# Editing a nanobody against Clostridium HutD

The starting design is a 112-residue nanobody that sits against beta strands of the HutD protein from Clostridium, using its three CDR loops and part of its framework.

Target sequence: MKYDINVITKENQITKRWSGGTTTEICIFPKDSNYEDRNFIWRISSANVENEESNFTYLKNIWREIMILDGNIKLIHNDETSINLGKFEKHSFSGQWETRSYGKVTDFNLMVSEKANGNISYIRLNEHTMSEFSLNIKNKRNHKNLSYGFYCYEGNIKVCLDNKSFTLNKNDFFLINLKKGFGSMSLINESDNTAHIVKVKIVYN

Starting nanobody: EVQLVESGGGLVQAGGSLRLSCVASGITISNDILAWYRQPPGNERDWVATIYKRLTAYADSVKGRFTVSRDNAKNTLYLQMNSLEPEDTATYYCWDKSAGIWGQGTLVTVSS

Modelled complex:
Amino acid sequence: MKYDINVITKENQITKRWSGGTTTEICIFPKDSNYEDRNFIWRISSANVENEESNFTYLKNIWREIMILDGNIKLIHNDETSINLGKFEKHSFSGQWETRSYGKVTDFNLMVSEKANGNISYIRLNEHTMSEFSLNIKNKRNHKNLSYGFYCYEGNIKVCLDNKSFTLNKNDFFLINLKKGFGSMSLINESDNTAHIVKVKIVYN
Amino acid sequence: EVQLVESGGGLVQAGGSLRLSCVASGITISNDILAWYRQPPGNERDWVATIYKRLTAYADSVKGRFTVSRDNAKNTLYLQMNSLEPEDTATYYCWDKSAGIWGQGTLVTVSS
């Protein structure tokens, strides 16, 4: 199995303040892209929404996958569609929609350009348990690249792949770019506390 | 020389049981992350089970039927396979993930 790994610890993530809260950029691709120029293929962030009412930024040709990490929020799209999200619930929507939000939350957000498709999911890893995640390059389908990410929202875990081991503490992010072959990755919780993890899968060109 | 050698495969009728063994030599596996994989005929290797210390994990297709275990004194990994079904037919491989070493496999055939 051929791959590269990048562990982005909490301390290496940059938080910026905006009018309604803060946003921490966890990971962005390509590395030399930035949010302001909208020239990224994909971007992962977490925000603290501190106002009861907020407007989401218009993002042309960007698809968003959002998960609520803490709190409750109501989203209204185009003054028509309403959805309520609680802890660890997810929703997908276009960055081109007019979106208003009601409620104070911490969220997790995957943004993908037209060159990418992605999804997010929640993993609950109870104390003293282990989970196995299969890796196969065939899961990239017709795209050139396949990446998986694991964000440790709460708890701490060990990530094991081949003969390598990595510790993820609260707010650390593990990124694997799969190049060739197949194998598996173990998520191990040896602690006395439940770990709450967001899994990301991205296929892109 | 470091190697993993599987044994215990064979022909068994549906509903039957087999126990596979994977004996390690040249390394001590007691604190390693160990796994079983299987390769059905004409298909790729699929994950079956993993063991680390006392922790275990299983693929959904084998939960409740298969049990992975380890005997540190014998430096051996086991897979107890119960309630076998024809779709369990495969070559079974052990994998020491910590050492990055595969065994050569043992064939299990489940007939109706």

All structures and binding outcomes here are computational predictions, not measurements. Numbering runs sequentially along each chain, without an antibody scheme; every residue mentioned with a number above 112 is the target's, and the rest are the binder's.

The binder's CDR2 gathers Thr50, Tyr52, Leu55 and Ala57 around target Met130, while Ile33 of CDR1 rests on target Cys160 and Ile188. Lys97 of CDR3 pairs with target Glu132. From the framework, Tyr37, Glu44, Arg45 and Trp47 reach target Ser184, Lys138, Phe182 and Glu132, respectively. This design is the current lead as we begin.

## 1. Tyrosine 52 to lysine, lysine 97 to serine

Tyr52 lies against target Met130, Ile188 and Glu190, and hydrogen-bonds to Lys158 and Glu190. Besides its salt bridge, Lys97 hydrogen-bonds to target Ser184 and Ser186 and, backbone to backbone, to Asn163.

The predicted binding call for this pair is a large loss. The mutant cannot be placed reliably, so its contacts are unknown. Lysine may replace the aromatic ring poorly, and serine may be too short to reach the target's serines.

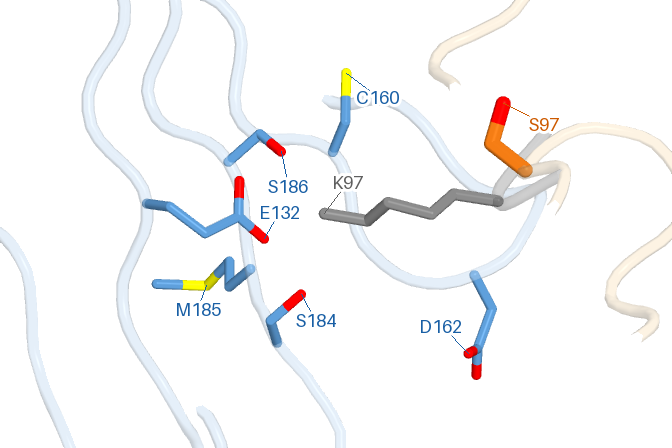
Lysine 97 to serine, overlaid on the lead's pose, with the old side chain gray, the new one orange, and target residues including Glu132, Ser184 and Ser186 blue. In every panel, a dashed line is a polar contact in that particular model; the text goes by what most predictions agree on, which may be fewer bonds.

## 2. Threonine 50 to arginine, leucine 55 to phenylalanine, alanine 57 to threonine, serine 98 to aspartate

Thr50, Leu55 and Ala57 share target Met130; Thr50 also hydrogen-bonds to Glu132, and Leu55 meets His128. Ser98 grazes target Asp162 and Asn163.

Against the current lead, this mutant is computed to be far worse. No dependable pose emerges; three larger side chains may overcrowd Met130.

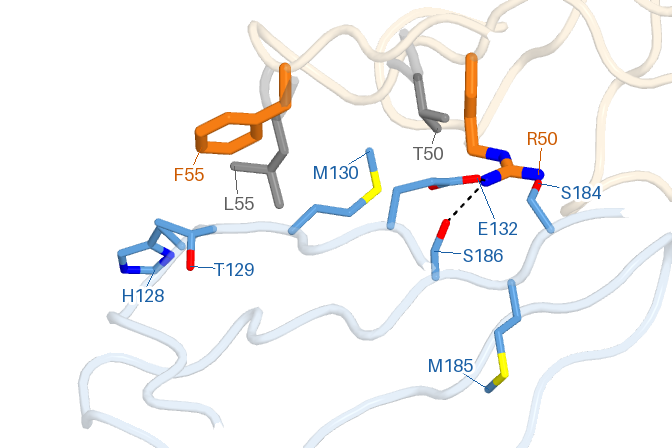
Leucine 55 to phenylalanine and threonine 50 to arginine, with target His128, Met130 and Glu132.

## 3. Tyrosine 52 to lysine, leucine 55 to serine

Both original residues lean on target Met130, with Tyr52 extending to Ile188 and Leu55 to His128.

With these edits in place, predicted binding falls steeply. The pose is uncertain, but two polar replacements probably leave this greasy patch poorly covered.

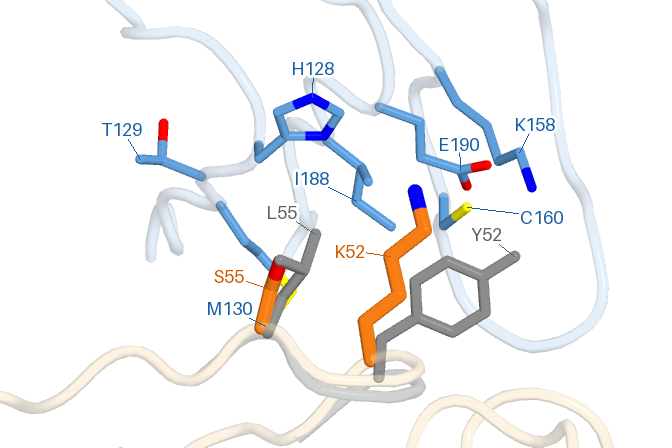
Tyrosine 52 to lysine and leucine 55 to serine, overlaid on the lead's pose, with target His128, Met130 and Ile188.

## 4. Threonine 50 to tyrosine, tyrosine 52 to arginine, lysine 53 to aspartate, threonine 56 to valine

Thr50 and Tyr52 press against target Met130, which Thr56 only brushes. Lys53 forms a salt bridge with target Glu190.

Assessed computationally, the mutant badly underperforms the current lead and has no clear placement. Aspartate could repel Glu190, though added bulk at 50 or the missing ring at 52 could matter as much.

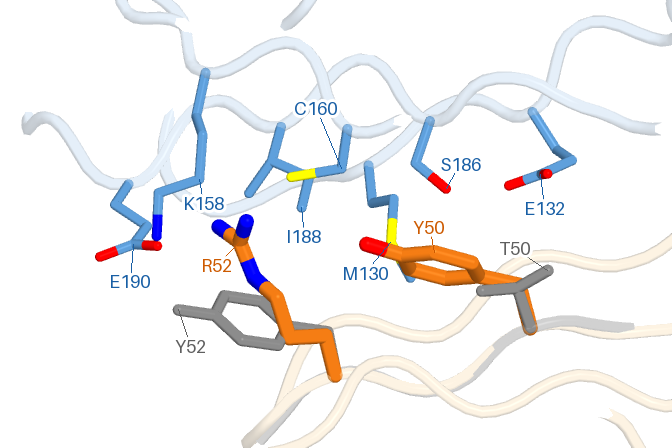
Tyrosine 52 to arginine and threonine 50 to tyrosine, overlaid on the lead's pose, with target Met130, Glu132 and Glu190.

## 5. Isoleucine 51 to methionine, lysine 97 to threonine

Ile51 hardly reaches target Met130, whereas Lys97 engages target Glu132, Asn163, Ser184 and Ser186.

For binding, the pair is predicted to be detrimental. The new contacts are unresolved; threonine may lack the necessary reach, or methionine may disturb CDR2.

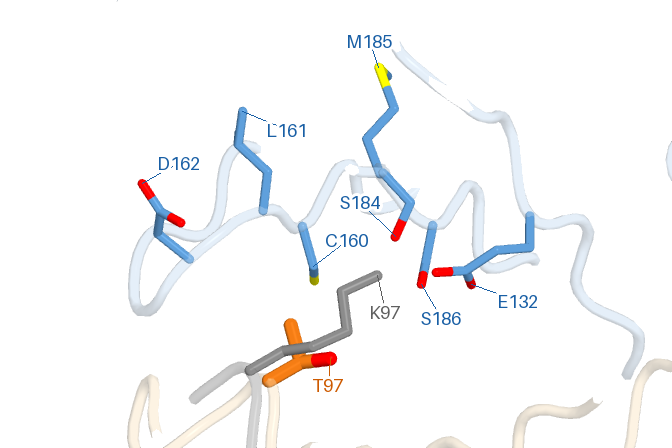
Lysine 97 to threonine, with target Glu132, Ser184 and Ser186.

## 6. Leucine 55 to tyrosine, alanine 57 to isoleucine

Leu55 sits against target His128 and Met130, and Ala57 against Met130.

The prediction suggests that this mutant binds far less strongly than the current lead. Without a trustworthy pose, my guess is that the space around Met130 cannot take so much extra volume.

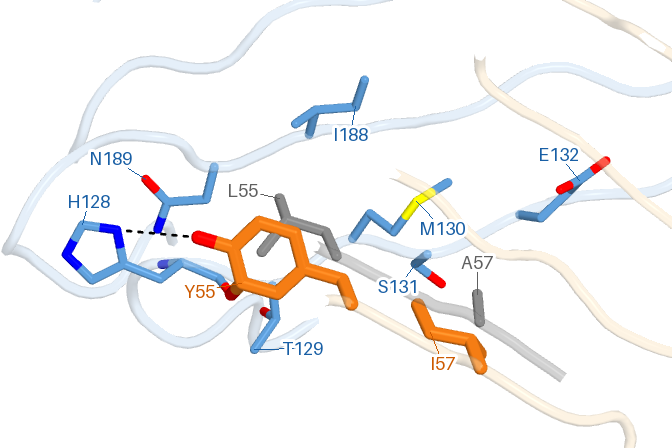
Leucine 55 to tyrosine and alanine 57 to isoleucine, with target His128 and Met130.

## 7. Tyrosine 52 to isoleucine, leucine 55 to glycine

Together, Tyr52 and Leu55 cover target His128, Met130 and Ile188, and the tyrosine hydrogen-bonds to Lys158 and Glu190.

The computed call is a heavy loss of binding, with no settled pose. Isoleucine has no hydroxyl and glycine no side chain, so both hydrogen bonding and packing probably suffer.

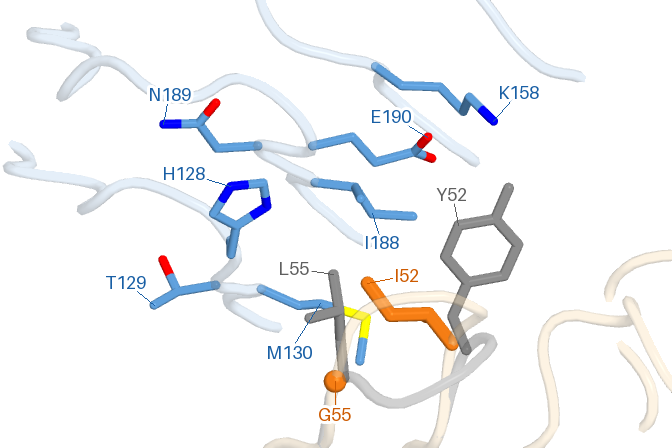
Tyrosine 52 to isoleucine and leucine 55 to glycine, overlaid on the lead's pose, with target Met130, Lys158 and Glu190.

## 8. Threonine 50 to valine, threonine 56 to isoleucine

Thr50 contacts target Met130 and hydrogen-bonds to Glu132. Thr56 skims Met130.

Against the current lead, predicted binding comes out better, and both edits carry forward. Val50 nestles against Met130 and Glu132, while Ile56 remains peripheral. Elsewhere, binder Tyr37 gains a hydrogen bond to target Glu132, Asp46 gains one to Ser134, and Trp102 settles against Phe182. Valine keeps threonine's shape while trading hydroxyl for methyl, which plausibly suits the methionine, though neither edit is tested alone.

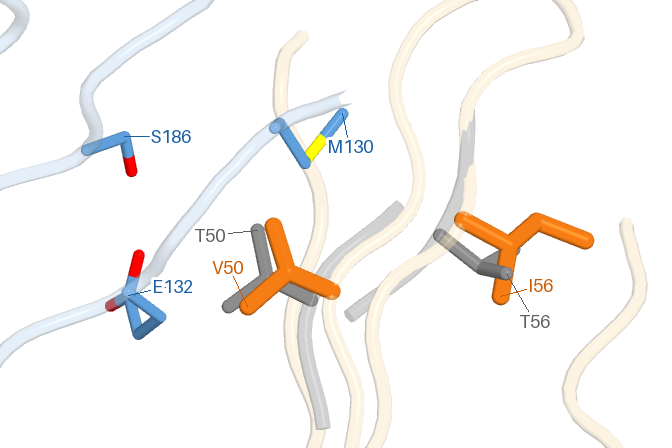
Threonine 50 to valine and threonine 56 to isoleucine, with target Met130, Glu132 and Ser186.

## 9. Tyrosine 52 to tryptophan, leucine 55 to isoleucine

Tyr52 now rests on target Met130, Ile188 and Glu190 and hydrogen-bonds to Lys158. Leu55 spans target His128, Thr129 and Met130.

With this pair in place, modelled binding drops sharply and the pose becomes unreliable. Tryptophan's larger ring may not fit, but its effect cannot be separated from isoleucine's.

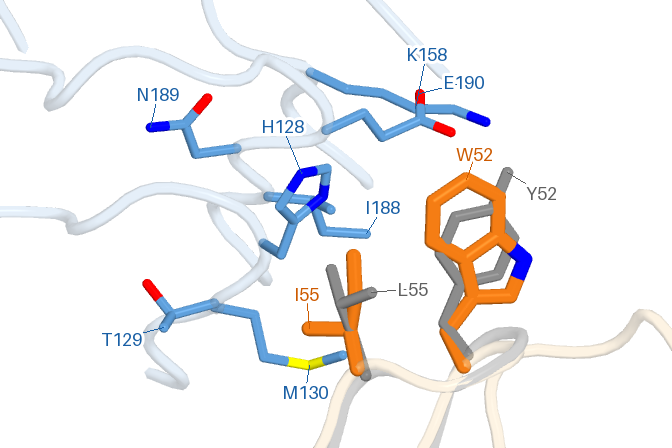
Leucine 55 to isoleucine and tyrosine 52 to tryptophan, with target Met130, Lys158 and Ile188.

## 10. Valine 50 to asparagine, alanine 57 to threonine, lysine 97 to serine, glycine 100 to asparagine

Val50 and Ala57 contact target Met130. Lys97 holds its polar network around target Glu132, Ser184 and Ser186, and Gly100 just reaches Asn163.

The mutant is assessed as falling far short of the current lead in predicted binding. Its placement is doubtful; added polarity beside Met130 and a shorter side chain at 97 are both plausible causes.

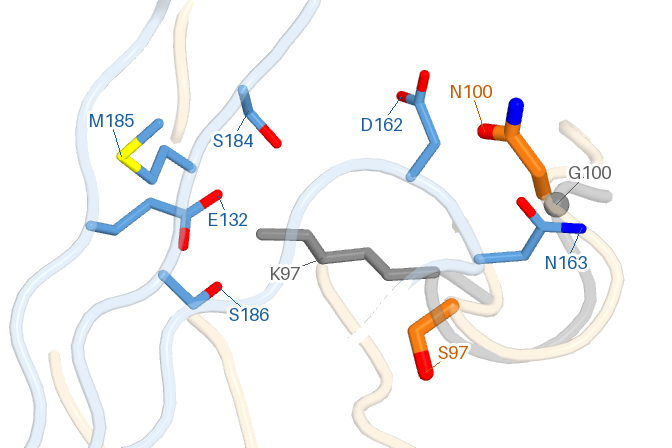
Lysine 97 to serine and glycine 100 to asparagine, overlaid on the lead's pose, with target Glu132, Asn163 and Ser184.

## 11. Lysine 97 to glutamate, serine 98 to threonine

Lys97 makes the salt bridge to target Glu132, hydrogen bonds to Ser184 and Ser186, and the backbone bond to Asn163. Ser98 lightly touches target Asp162 and Asn163.

For predicted binding, these edits are strongly beneficial, and the mutant becomes the current lead. Glu97 keeps both serine hydrogen bonds, adds one to the Ser186 backbone, and fits against Ser184 and Met185. Thr98 takes over the backbone bond with Asn163. Binder Trp47 gains a hydrogen bond to the Glu132 backbone, Trp95 exchanges packing against Ser184 for a hydrogen bond, and Tyr52 loses its bond to Lys158.

A salt bridge has thus given way to two neighbouring negative charges. I infer that a better fit along the target's Ser184 to Ser186 strand, perhaps helped by Thr98, outweighs the repulsion.

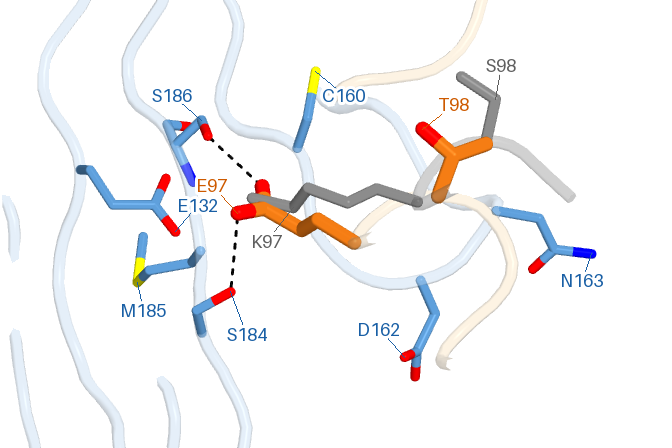
Lysine 97 to glutamate and serine 98 to threonine, with target Glu132, Asn163, Ser184 and Ser186.

## 12. Alanine 57 to valine, threonine 98 to histidine

Ala57 abuts target Met130, and Thr98 pairs its backbone with that of target Asn163.

This mutant is expected to bind much less strongly than the current lead. No firm pose shows why; valine may crowd Met130, or histidine may displace CDR3.

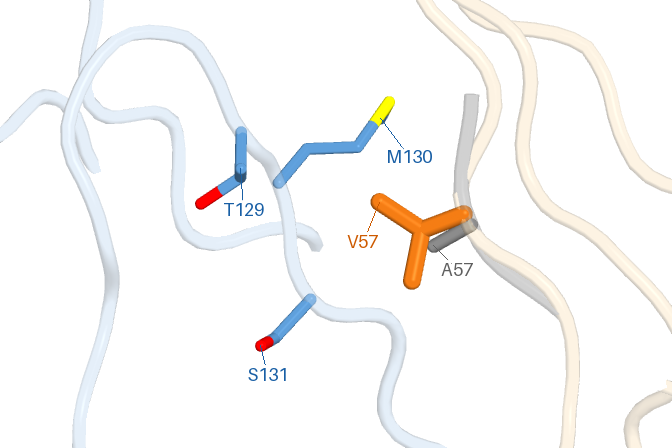
Alanine 57 to valine, overlaid on the lead's pose, with target Thr129, Met130 and Ser131.

## 13. Valine 50 to threonine, lysine 53 to glycine, glutamate 97 to lysine, threonine 98 to phenylalanine

Val50 touches target Met130 and Glu132, Lys53 pairs with Glu190, Glu97 grips Ser184 and Ser186, and Thr98 bonds to Asn163.

The predicted call is a large loss, and the contacts cannot be read. Reversing parts of two earlier gains probably contributes, although glycine and phenylalanine may carry their own costs.

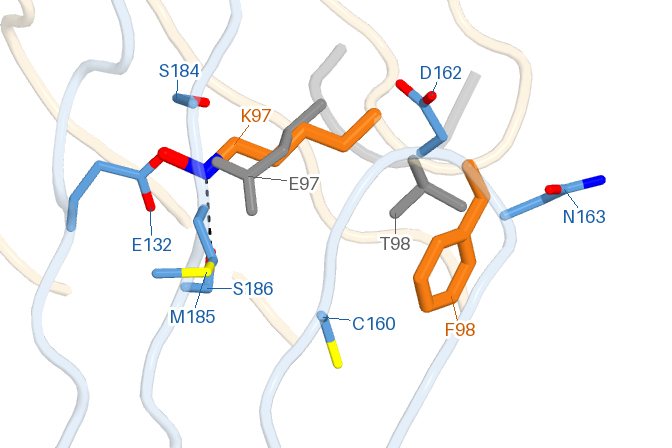
Glutamate 97 to lysine and threonine 98 to phenylalanine, with target Glu132, Asn163 and Ser186.

## 14. Isoleucine 33 to tyrosine, tyrosine 52 to histidine

Ile33 covers target Cys160 and Ile188, while Tyr52 covers Met130 and Ile188.

Set beside the current lead, the mutant is predicted to bind far worse. Its orientation is uncertain. Tyrosine may be too bulky at 33, and histidine too small and polar at 52.

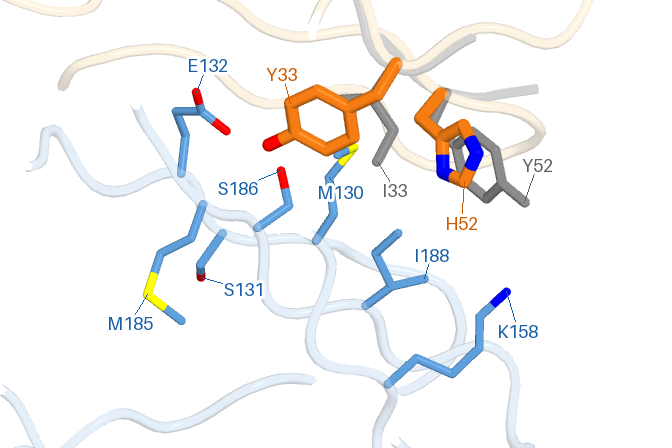
Isoleucine 33 to tyrosine and tyrosine 52 to histidine, overlaid on the lead's pose, with target Met130 and Ile188.

## 15. Tyrosine 52 to tryptophan, leucine 55 to isoleucine

In the current lead, Tyr52 meets target Met130 and Ile188, and Leu55 meets His128 and Met130.

With these edits in place, computed binding falls a long way, leaving no credible pose. This matches mutant 9, so the altered CDR3 apparently does not rescue the pair.

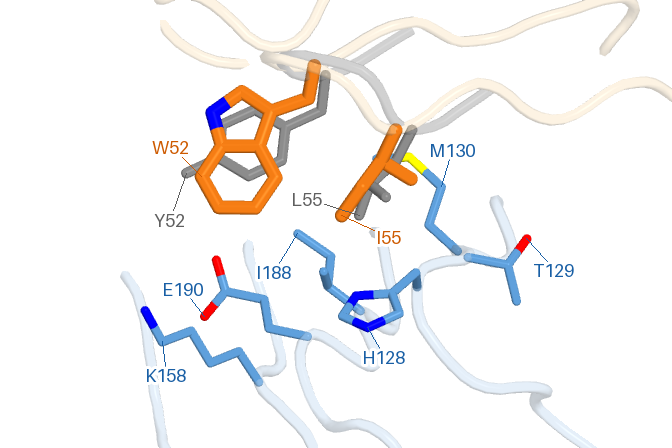
Leucine 55 to isoleucine and tyrosine 52 to tryptophan, with target His128, Met130 and Ile188.

## 16. Isoleucine 33 to methionine, tyrosine 52 to asparagine, leucine 55 to isoleucine, glutamate 97 to aspartate

Between them, Ile33, Tyr52 and Leu55 contact target His128, Met130, Cys160 and Ile188. Glu97 lies along target Ser184 to Ser186.

On computed binding, the mutant greatly underperforms the current lead. With no usable pose, I suspect the lost ring at 52 or aspartate's shorter reach.

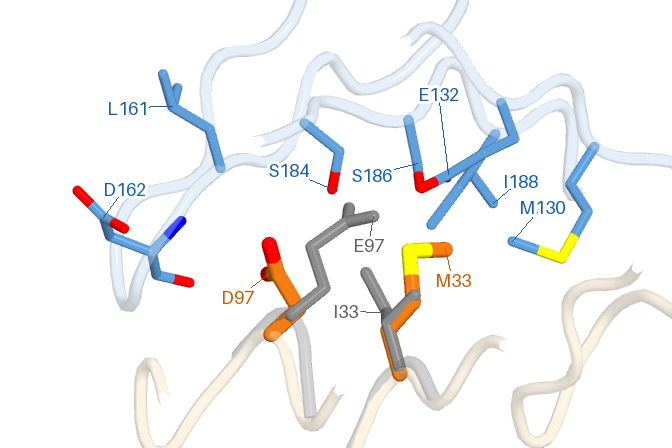
Glutamate 97 to aspartate and isoleucine 33 to methionine, overlaid on the lead's pose, with target Ser184, Ser186 and Ile188.

## 17. Threonine 28 to aspartate, isoleucine 33 to valine, leucine 55 to isoleucine, alanine 57 to glycine

Thr28 has no persistent target contact. Ile33 touches target Cys160 and Ile188, Leu55 touches His128 and Met130, and Ala57 touches Met130.

For binding, this set is predicted to be beneficial, and all four edits carry forward. Ile55 spreads across His128, Thr129, Met130, Ile188 and Glu190. Val33 keeps only Cys160, Gly57 scarcely meets Met130, and Asp28 finds no steady partner. Binder Tyr52 regains its bond to Lys158 and Tyr37 shifts its packing from Phe182 to Glu132, while the Lys53 salt bridge and Glu97's bond to the Ser186 backbone disappear.

Smaller residues at 33 and 57 may let CDR2 settle more snugly. Ile55 also appears in three losing mutants, all lacking Tyr52, which suggests its value depends on its neighbours.

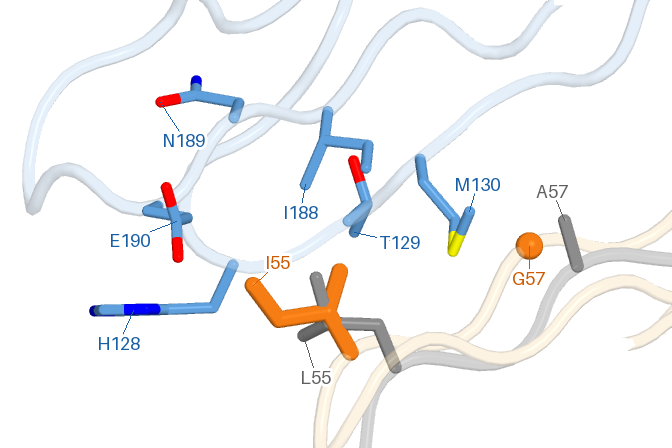
Leucine 55 to isoleucine and alanine 57 to glycine, with target His128, Met130, Ile188 and Glu190.

## What this target wants

Mutant 17 is the best design overall, with a confidently modelled interface and far better predicted binding than the start. It carries Asp28, Val33, Val50, Ile55, Ile56, Gly57, Glu97 and Thr98.

Final nanobody: EVQLVESGGGLVQAGGSLRLSCVASGIDISNDVLAWYRQPPGNERDWVAVIYKRIIGYADSVKGRFTVSRDNAKNTLYLQMNSLEPEDTATYYCWDETAGIWGQGTLVTVSS

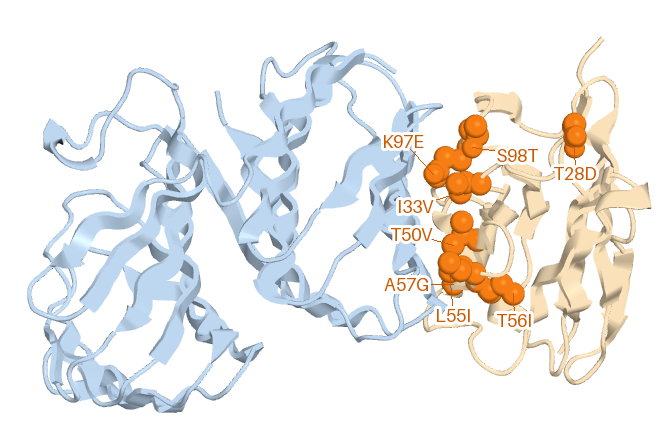
The whole final complex, with the target pale blue, the binder pale orange, and side chains that differ from the start as orange spheres.

Every mutant combines edits, so preferences at single positions are inferences. Around target Met130 and Ile188, the predictions favor closely fitted hydrophobic packing: valine at binder position 50, tyrosine at 52, isoleucine at 55, and glycine or alanine at 57. Ile56 adds a backbone hydrogen bond to Met130, and a modest branched residue at 33 covers target Cys160.

At target Ser184 and Ser186, they favor a long hydrogen-bonding side chain at 97, best as glutamate beside Thr98, despite nearby Glu132. The binder's unedited aromatics complete the interface: Tyr37 and Trp47 at target Glu132, Trp95 at Ser184, and Trp102 at Phe182.

The predictions argue against replacing Tyr52, enlarging 57, shortening 97, putting serine or glycine at 55, or placing aromatic rings at 33, 50, 55 or 98. On this surface they appear to reward fit and hydrogen-bond reach more than the pairing of opposite charges.